Engineer: The site on this transcriptional repressor is crowded with arginines, whose charged tips sit on long, partly nonpolar stems, and it mixes them with polar and hydrophobic groups. Our 81-residue minibinder has to complement all of that.

The target sequence is: MSRPHSSGSGRSTRSLPAGQPAAQPAVRDLSEGMAARGRRPTAQRLVVLEALRGAKRTVTAPELFDQLREDNPLIGRATVFRTLDSLVDAGLAQRFERPGHVYAYAACSSAHHHHLVCTVCNTTIEIDEAALGMLTRELESRHGFTVHHATLDFYGLCERCAQQESA

The starting binder is: MTPEEERELTLLDNLEAIYDDLMEYMEKPSDVEFAEEDFRDFERNYRVILKEVKNRRYVRRAREMHRELKRALREFKRRNQ

Predicted complex (target, then binder):
Amino acid sequence: MSRPHSSGSGRSTRSLPAGQPAAQPAVRDLSEGMAARGRRPTAQRLVVLEALRGAKRTVTAPELFDQLREDNPLIGRATVFRTLDSLVDAGLAQRFERPGHVYAYAACSSAHHHHLVCTVCNTTIEIDEAALGMLTRELESRHGFTVHHATLDFYGLCERCAQQESA
Amino acid sequence: MTPEEERELTLLDNLEAIYDDLMEYMEKPSDVEFAEEDFRDFERNYRVILKEVKNRRYVRRAREMHRELKRALREFKRRNQ
């Protein structure tokens, strides 16, 4: 599991660590998404988005808050929770439900709205848009429908967790 | 804008976002304990502004928000008893 580093120490905005293929300029995405809600893209909200984009699995708001608190002592729990909620409304994150009515979150770009989600370890994998494009075109052709937006997630077991269950 | 001016504006922007969100939260029947925790988070950010921000207009705005939140929180708690 990757963790956010001290990139939120009050320096100018910076990208999340490399390694996320769907990463977008967070400042631009946050500004556009927050404008639609009449909210400002504050530095604290940017830190939350960058940390979410660096995560390799879904995270709950408490998990993300604990991850951020050492380097960001002024970010409160409510700020993390409300920012995650706002990011979902802006299409920059997706909400998933864990057992016990617990919400978890993963980042998504405007180009990627689909995931494979392991129900045991919460690992997420973004699905290539091209793979789903063929399905979309087939459905449009078959039903005479025009698709403007799609969100499709698959819940199951990653290879590691599937092997553990079959043992 | 100088680095100091940028930092002071950043601090106020963060505080104002907390203020806006907490005021909105308290407009509806909601969890009193959560609102109280959020107000403590506001006060942490607020105290940094009082100690470190030189821009008098920013400090004045922060004090106004603090007064308004205290009054709103008191009324909110009364409604949710």
């Amino acid at each position: 599991m990757s963790r956010p580093h001290s990139s939120g120490s009050g320096r100018s905005t910076r990208s999340l660590p490399a390694g996320q293929p769907a990463a977008q300029p967070a400042v631009r995405d946050l500004s556009e998404g927050m404008a639609a809600r009449g909210r400002r893209p504050t530095a604290q909200r940017l830190v939350v988005l960058e940390a979410l984009r660096g995560a390799k699995r879904t995270v709950t708001a408490p998990e993300l808050f604990d991850q951020l608190r050492e380097d960001n002592p002024l970010i409160g729990r409510a700020t993390v929770f409300r920012t995650l909620d706002s990011l979902v409304d802006a299409g920059l994150a997706q909400r998933f439900e864990r057992p016990g009515h617990v919400y978890a979150y993963a980042a998504c770009s405007s180009a990627h709205h689909h995931h494979l989600v392991c129900t045991v370890c919460n690992t997420t994998i973004e699905i290539d848009e091209a793979a789903l494009g063929m399905l979309t075109r087939e459905l449009e052709s078959r039903h005479g429908f025009t698709v403007h937006h799609a969100t499709l997630d698959f819940y199951g077991l990653c290879e590691r967790c599937a092997q553990q269950e079959s043992a | 804008m100088t680095p100091e001016e940028e930092r002071e504006l950043t601090l106020l922007d963060n505080l104002e976002a907390i203020y806006d969100d907490l005021m909105e939260y308290m407009e509806k029947p909601s969890d009193v304990e959560f609102a109280e925790e959020d107000f403590r988070d506001f006060e942490r950010n607020y105290r940094v502004i009082l100690k470190e921000v030189k821009n008098r207009r920013y400090v004045r705005r922060a004090r106004e928000m603090h007064r308004e939140l205290k009054r709103a929180l008191r009324e909110f708690k009364r409604r949710n008893q």

Analyst: Every structure and binding effect discussed here is computed, not measured. At the start, the binder's first helix faces target R39, R40, Q44, R45 and R82, while its second lies mainly along the target's stretch from L74 to R82. Each variant is built on and compared with the best design so far, the template.

Engineer: Would the E24->D variant bind better or worse than the template?

Analyst: Worse, by prediction. Binder E24, on the first helix, forms a salt bridge with target R39, and aspartate keeps it. The shorter side chain may reach less comfortably, but the contacts do not explain the decline.

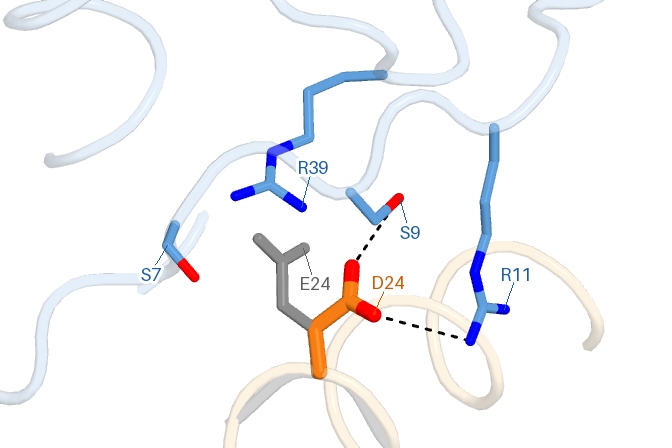
E24->D near target R39, S7, S9 and R11, with the old binder laid onto the new pose, the old side chain gray, the new one orange and target residues blue. In every panel, a dashed line is a polar contact in that particular model; a bond that most other predictions lack is treated as absent in the text.

Engineer: Is E16->G likely to harm binding?

Analyst: Yes, the predicted harm is large. Binder E16, on the first helix, only grazes target R40. Glycine makes a backbone hydrogen bond to that arginine, but binder F34 loses its contact with target A78. Removing a negative charge and weakening the helix are both plausible costs.

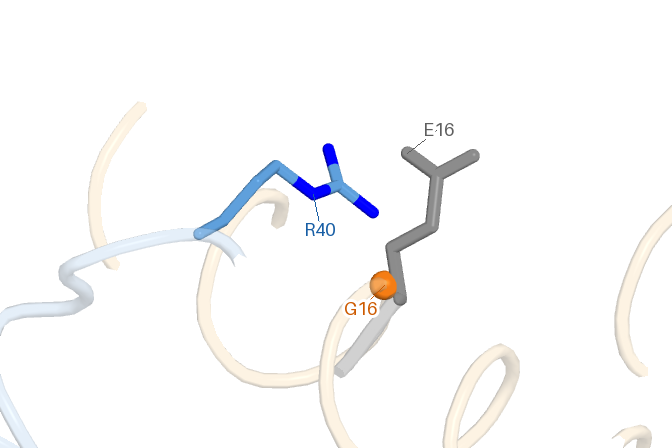
E16->G beside target R40.

Engineer: If you tried D21->P, what would you anticipate?

Analyst: A steep decline in predicted binding. Binder D21 forms salt bridges with target R39 and R45 and rests against R82. With proline, no reliable pose emerges. Proline lacks both the charge and a backbone NH, so it probably disrupts the first helix as well as those bridges.

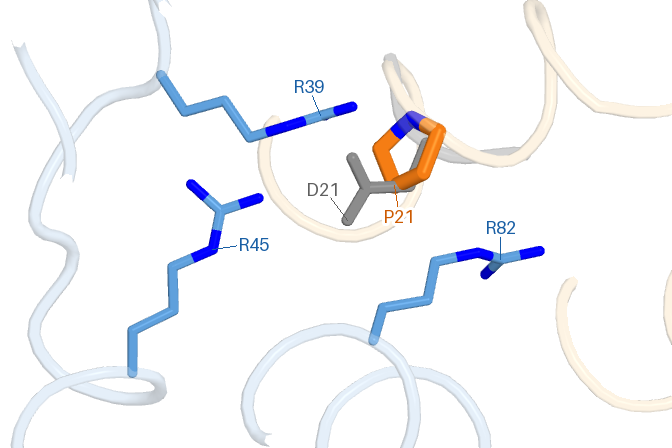
D21->P laid onto the earlier design's pose, with target R39, R45 and R82.

Engineer: What does D13->N do to affinity?

Analyst: It raises the predicted affinity, and this variant becomes the template. Either residue at this first-helix position makes only glancing contact with target R40 and T42, so the contacts leave the gain unexplained. An acid near an arginine is evidently not always the preferred choice.

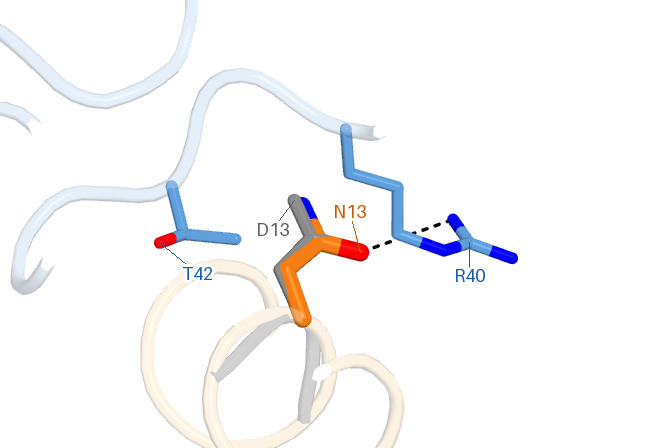
D13->N near target R40 and T42, with the old binder laid onto the new pose.

Engineer: Would L22->Q bind better or worse than this new template?

Analyst: It is predicted to bind worse. Both side chains, on the first helix, just brush target R82. Elsewhere, binder N14 gains a hydrogen bond to target T42, while binder N45 stops resting against target L74. Leucine may support the binder's own packing in a way that polar glutamine cannot.

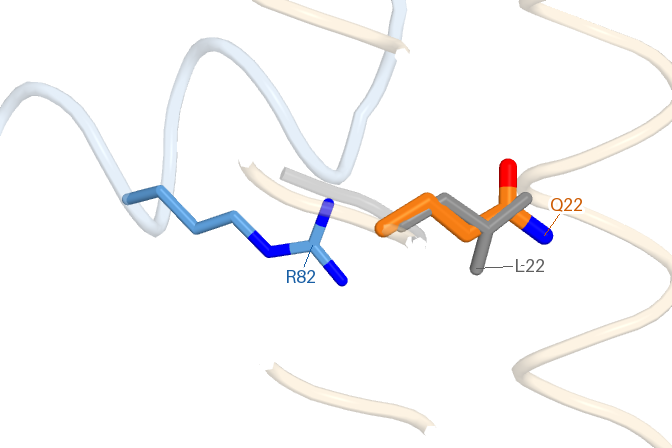
L22->Q near target R82.

Engineer: Is R44->W likely to be harmful?

Analyst: Yes, modelled binding weakens. Binder R44, on the second helix, lies against target L74. Tryptophan keeps that contact and adds a hydrogen bond to the backbone of target P73. Binder F34 gains contact with target F81 and R82, and binder D38 with R82, though binder N45 loses its packing against L74. The added contacts do not account for a decline.

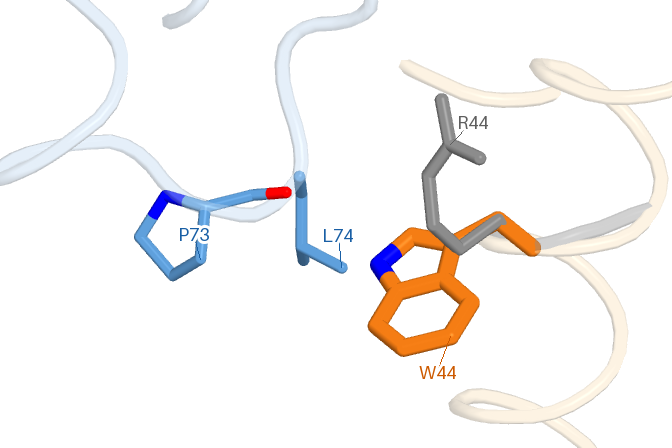
R44->W beside target P73 and L74, with the old binder laid onto the new pose.

Engineer: What outcome would you anticipate from I49->V?

Analyst: Essentially no change in predicted binding, so the template keeps I49. Neither residue at this second-helix position touches the target consistently, and the binder appears to tolerate the slightly smaller hydrophobic side chain.

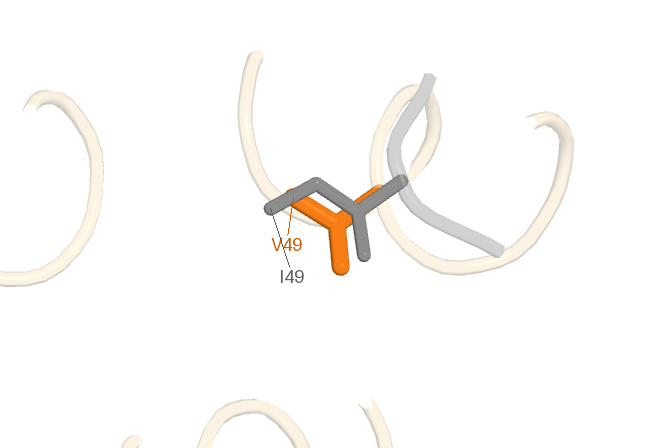
I49->V, with no target residue close enough to be drawn.

Engineer: What does E16->W do to affinity?

Analyst: It sharply reduces the computed affinity. In the current template, binder E16 lies against target R40 and forms a salt bridge with it, whereas the tryptophan variant cannot be placed with confidence. Since tiny glycine and bulky tryptophan both fare badly, the missing carboxylate is a plausible common cause.

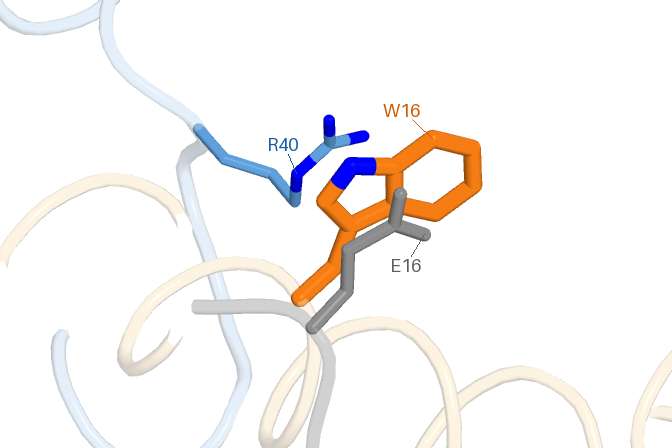
E16->W with target R40.

Engineer: Would the F34->L variant bind better or worse?

Analyst: Worse, according to the prediction. Binder F34, on the second helix, sits against target A78. Leucine makes no lasting target contact, and binder N45 also loses its packing against target L74. Hydrophobicity alone seems insufficient here without the reach of the aromatic ring.

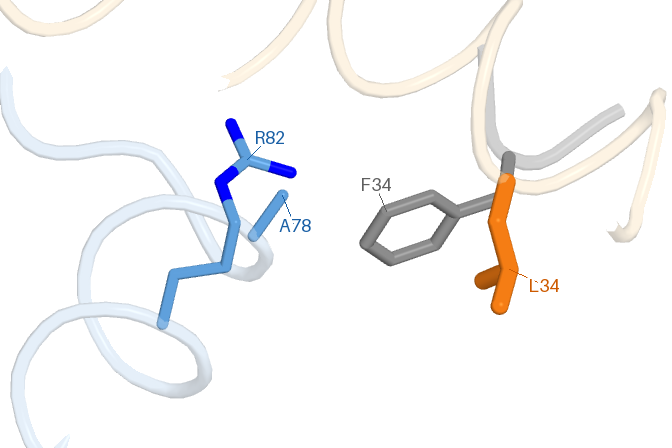
F34->L near target A78 and R82.

Engineer: Is E6->L likely to harm binding?

Analyst: No, it is predicted to be neutral, and E6 stays. This residue, early in the binder's first helix, skims target P17, while leucine has no stable partner. Binder N13 gains contact with target R40 and a hydrogen bond to the P41 backbone, and binder N45 loses its packing against target L74, with no apparent net effect.

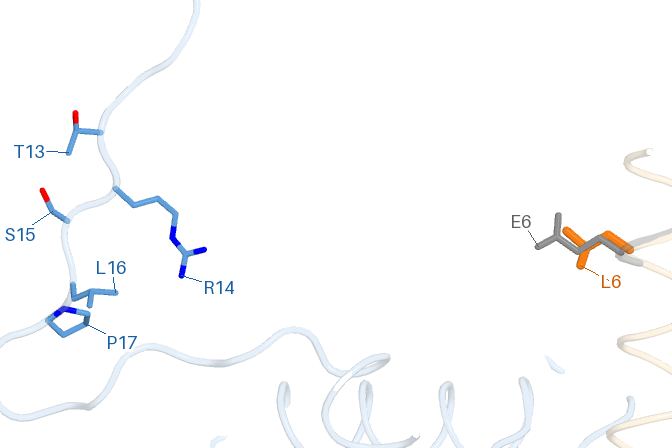
E6->L near the target stretch from T13 to P17.

Engineer: If you tried N14->D, what would you expect?

Analyst: An improvement in predicted binding, so it joins D13->N in the template. Binder N14, on the first helix, already hydrogen bonds to the backbone of target A43 and Q44 and nestles against Q44. Aspartate keeps all that and adds a hydrogen bond to target T42, while binder A17 gains contact with target R40. A43 and Q44 begin a target helix, where free backbone NH groups probably suit a carboxylate better than a neutral amide.

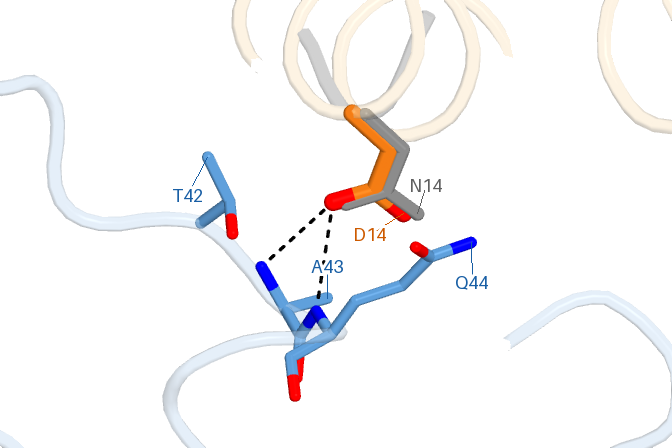
N14->D beside target T42, A43 and Q44.

Engineer: What does D21->Y do to affinity?

Analyst: It greatly lowers the modelled affinity. Binder D21 now forms salt bridges with target R39, R45 and R82. Tyrosine still touches R82 and hydrogen bonds to the side chain and backbone of target T79, but the bridges vanish and the pose shifts. Binder A17, F34 and E37 lose their packing against target R40, A78 and R77, respectively. Together with the proline result, this suggests that the arginine cluster wants a compact acid.

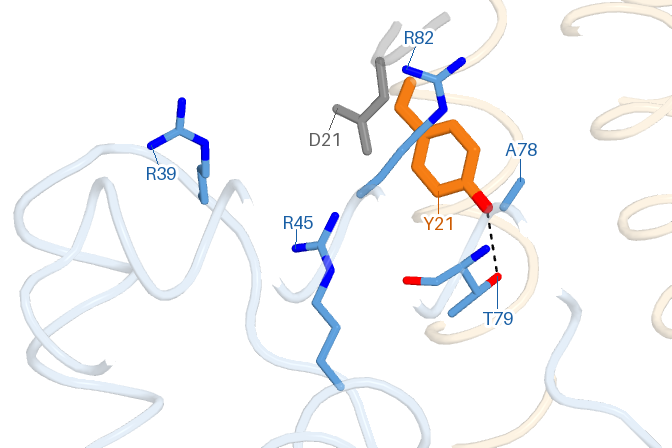
D21->Y among target R39, R45, A78, T79 and R82.

Engineer: On the present template, would E24->D bind better or worse?

Analyst: Neither; predicted binding is about the same, and E24 stays. This time aspartate loses the salt bridge to target R39 at no evident cost, whereas on the starting design it keeps the bridge and fares worse. That contact therefore explains neither outcome, and the effect seems to depend on the surrounding sequence.

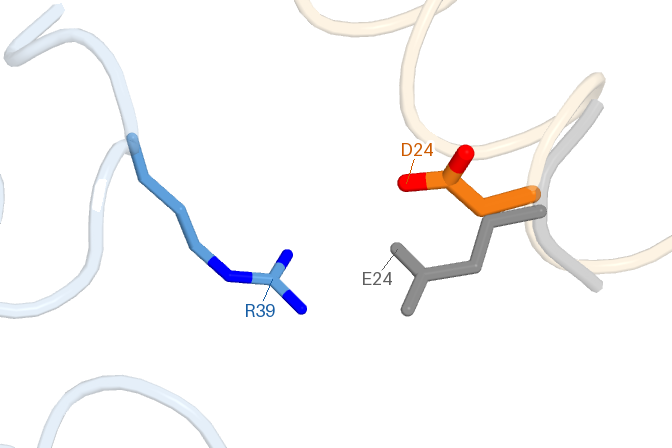
E24->D near target R39.

Engineer: Is D38->L likely to be harmful?

Analyst: No, it is predicted to be beneficial, and the template takes it on. Binder D38, on the second helix, touches target A78 and forms a salt bridge with R82. Leucine lies against both. Target R82 also gains packing from binder Y25 and F34 and a salt bridge from binder E24. Meanwhile, binder D21 loses its bridges to target R39 and R82, and binder E37 its packing against target R77. My inference is that R82 does better with nonpolar groups along its stem and another acid meeting its tip.

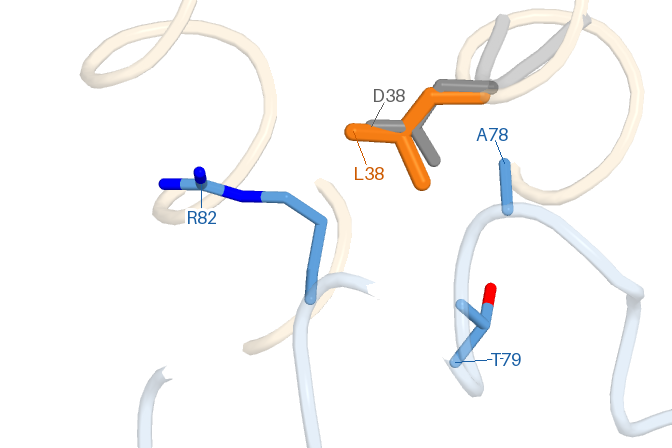
D38->L beside target A78, T79 and R82, with the old binder laid onto the new pose.

Engineer: What would you anticipate from D41->Q?

Analyst: A decline in computed binding. Binder D41, on the second helix, sits against target G76 and hydrogen bonds to the backbone of A78 and T79 and to the T79 side chain. Glutamine stays against G76 and bonds to its backbone, but gives up the rest. This is the start of another target helix, which a short, charged aspartate probably caps better than a longer, neutral amide.

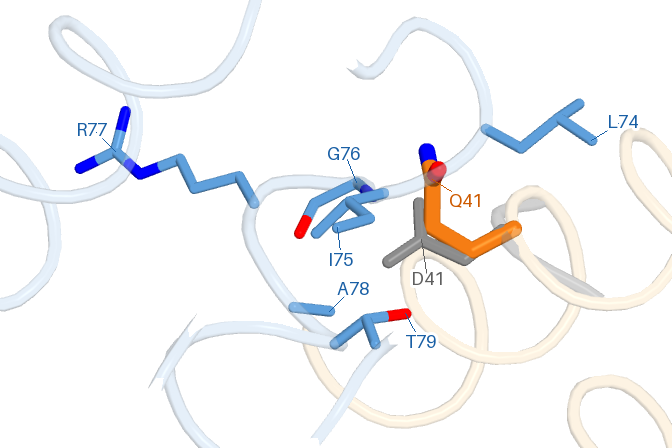
D41->Q along the target stretch from L74 to T79.

Engineer: What does R44->H do to affinity?

Analyst: It leaves predicted affinity about where it is, so R44 stays. Histidine rests against target L74 as arginine does, and binder N45 gains packing there too. A full positive charge seems unnecessary at this position, and tryptophan's poorer showing may reflect its bulk.

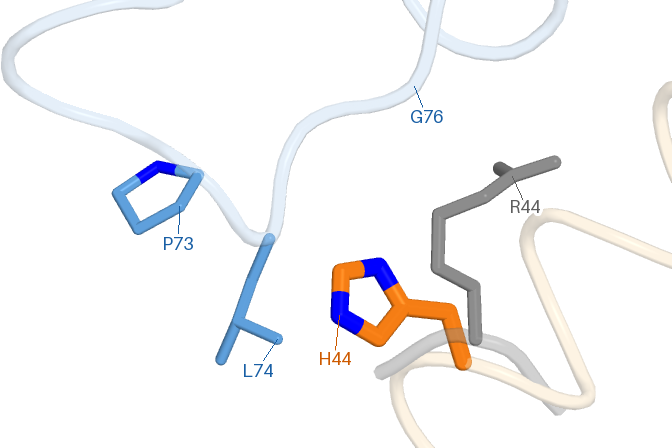
R44->H near target P73, L74 and G76.

Engineer: Which design comes out best overall?

Analyst: The one carrying D13->N, N14->D and D38->L. It is predicted to bind far better than the starting design, and its interface is modelled with confidence.

Its sequence is: MTPEEERELTLLNDLEAIYDDLMEYMEKPSDVEFAEELFRDFERNYRVILKEVKNRRYVRRAREMHRELKRALREFKRRNQ

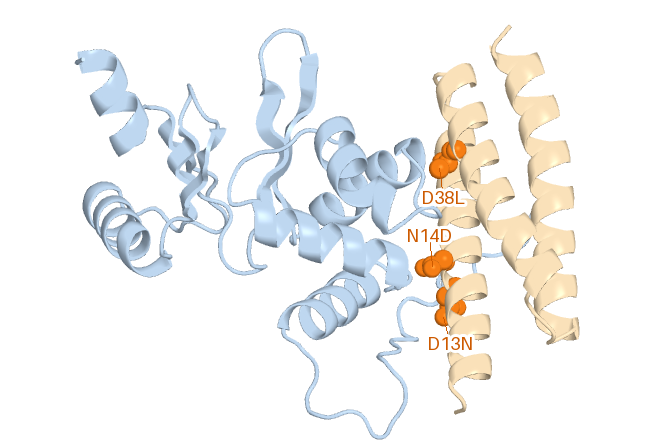
The whole final complex, with the target pale blue, the binder pale orange and the side chains that differ from the start as orange spheres.

Engineer: So what does this target want from a binder?

Analyst: The predictions favor aspartates where target helices begin: binder D14 at target T42, A43 and Q44, and binder D41 at target A78 and T79. They also favor acids facing the arginines, especially binder E16 at target R40 and binder D21 at target R45. Binder E24 bridges target R39 and R82, and shortening it brings no benefit. Binder D20 and E37 pair with target R40 and R77, though no variant tests them.

Around target A78, F81 and the stem of R82, the preference is for nonpolar side chains: an aromatic ring at binder position 34 and leucine at 38, with Y25 alongside. Binder R44, N45 and V48 meet the target loop at L74, where histidine can stand in for the arginine.

The predictions argue against glycine or tryptophan at binder position 16, proline or tyrosine at 21, glutamine at 22 or 41, leucine at 34 and tryptophan at 44. They also argue against placing an acid beside every arginine, since neutral residues do better than aspartate at binder positions 13 and 38.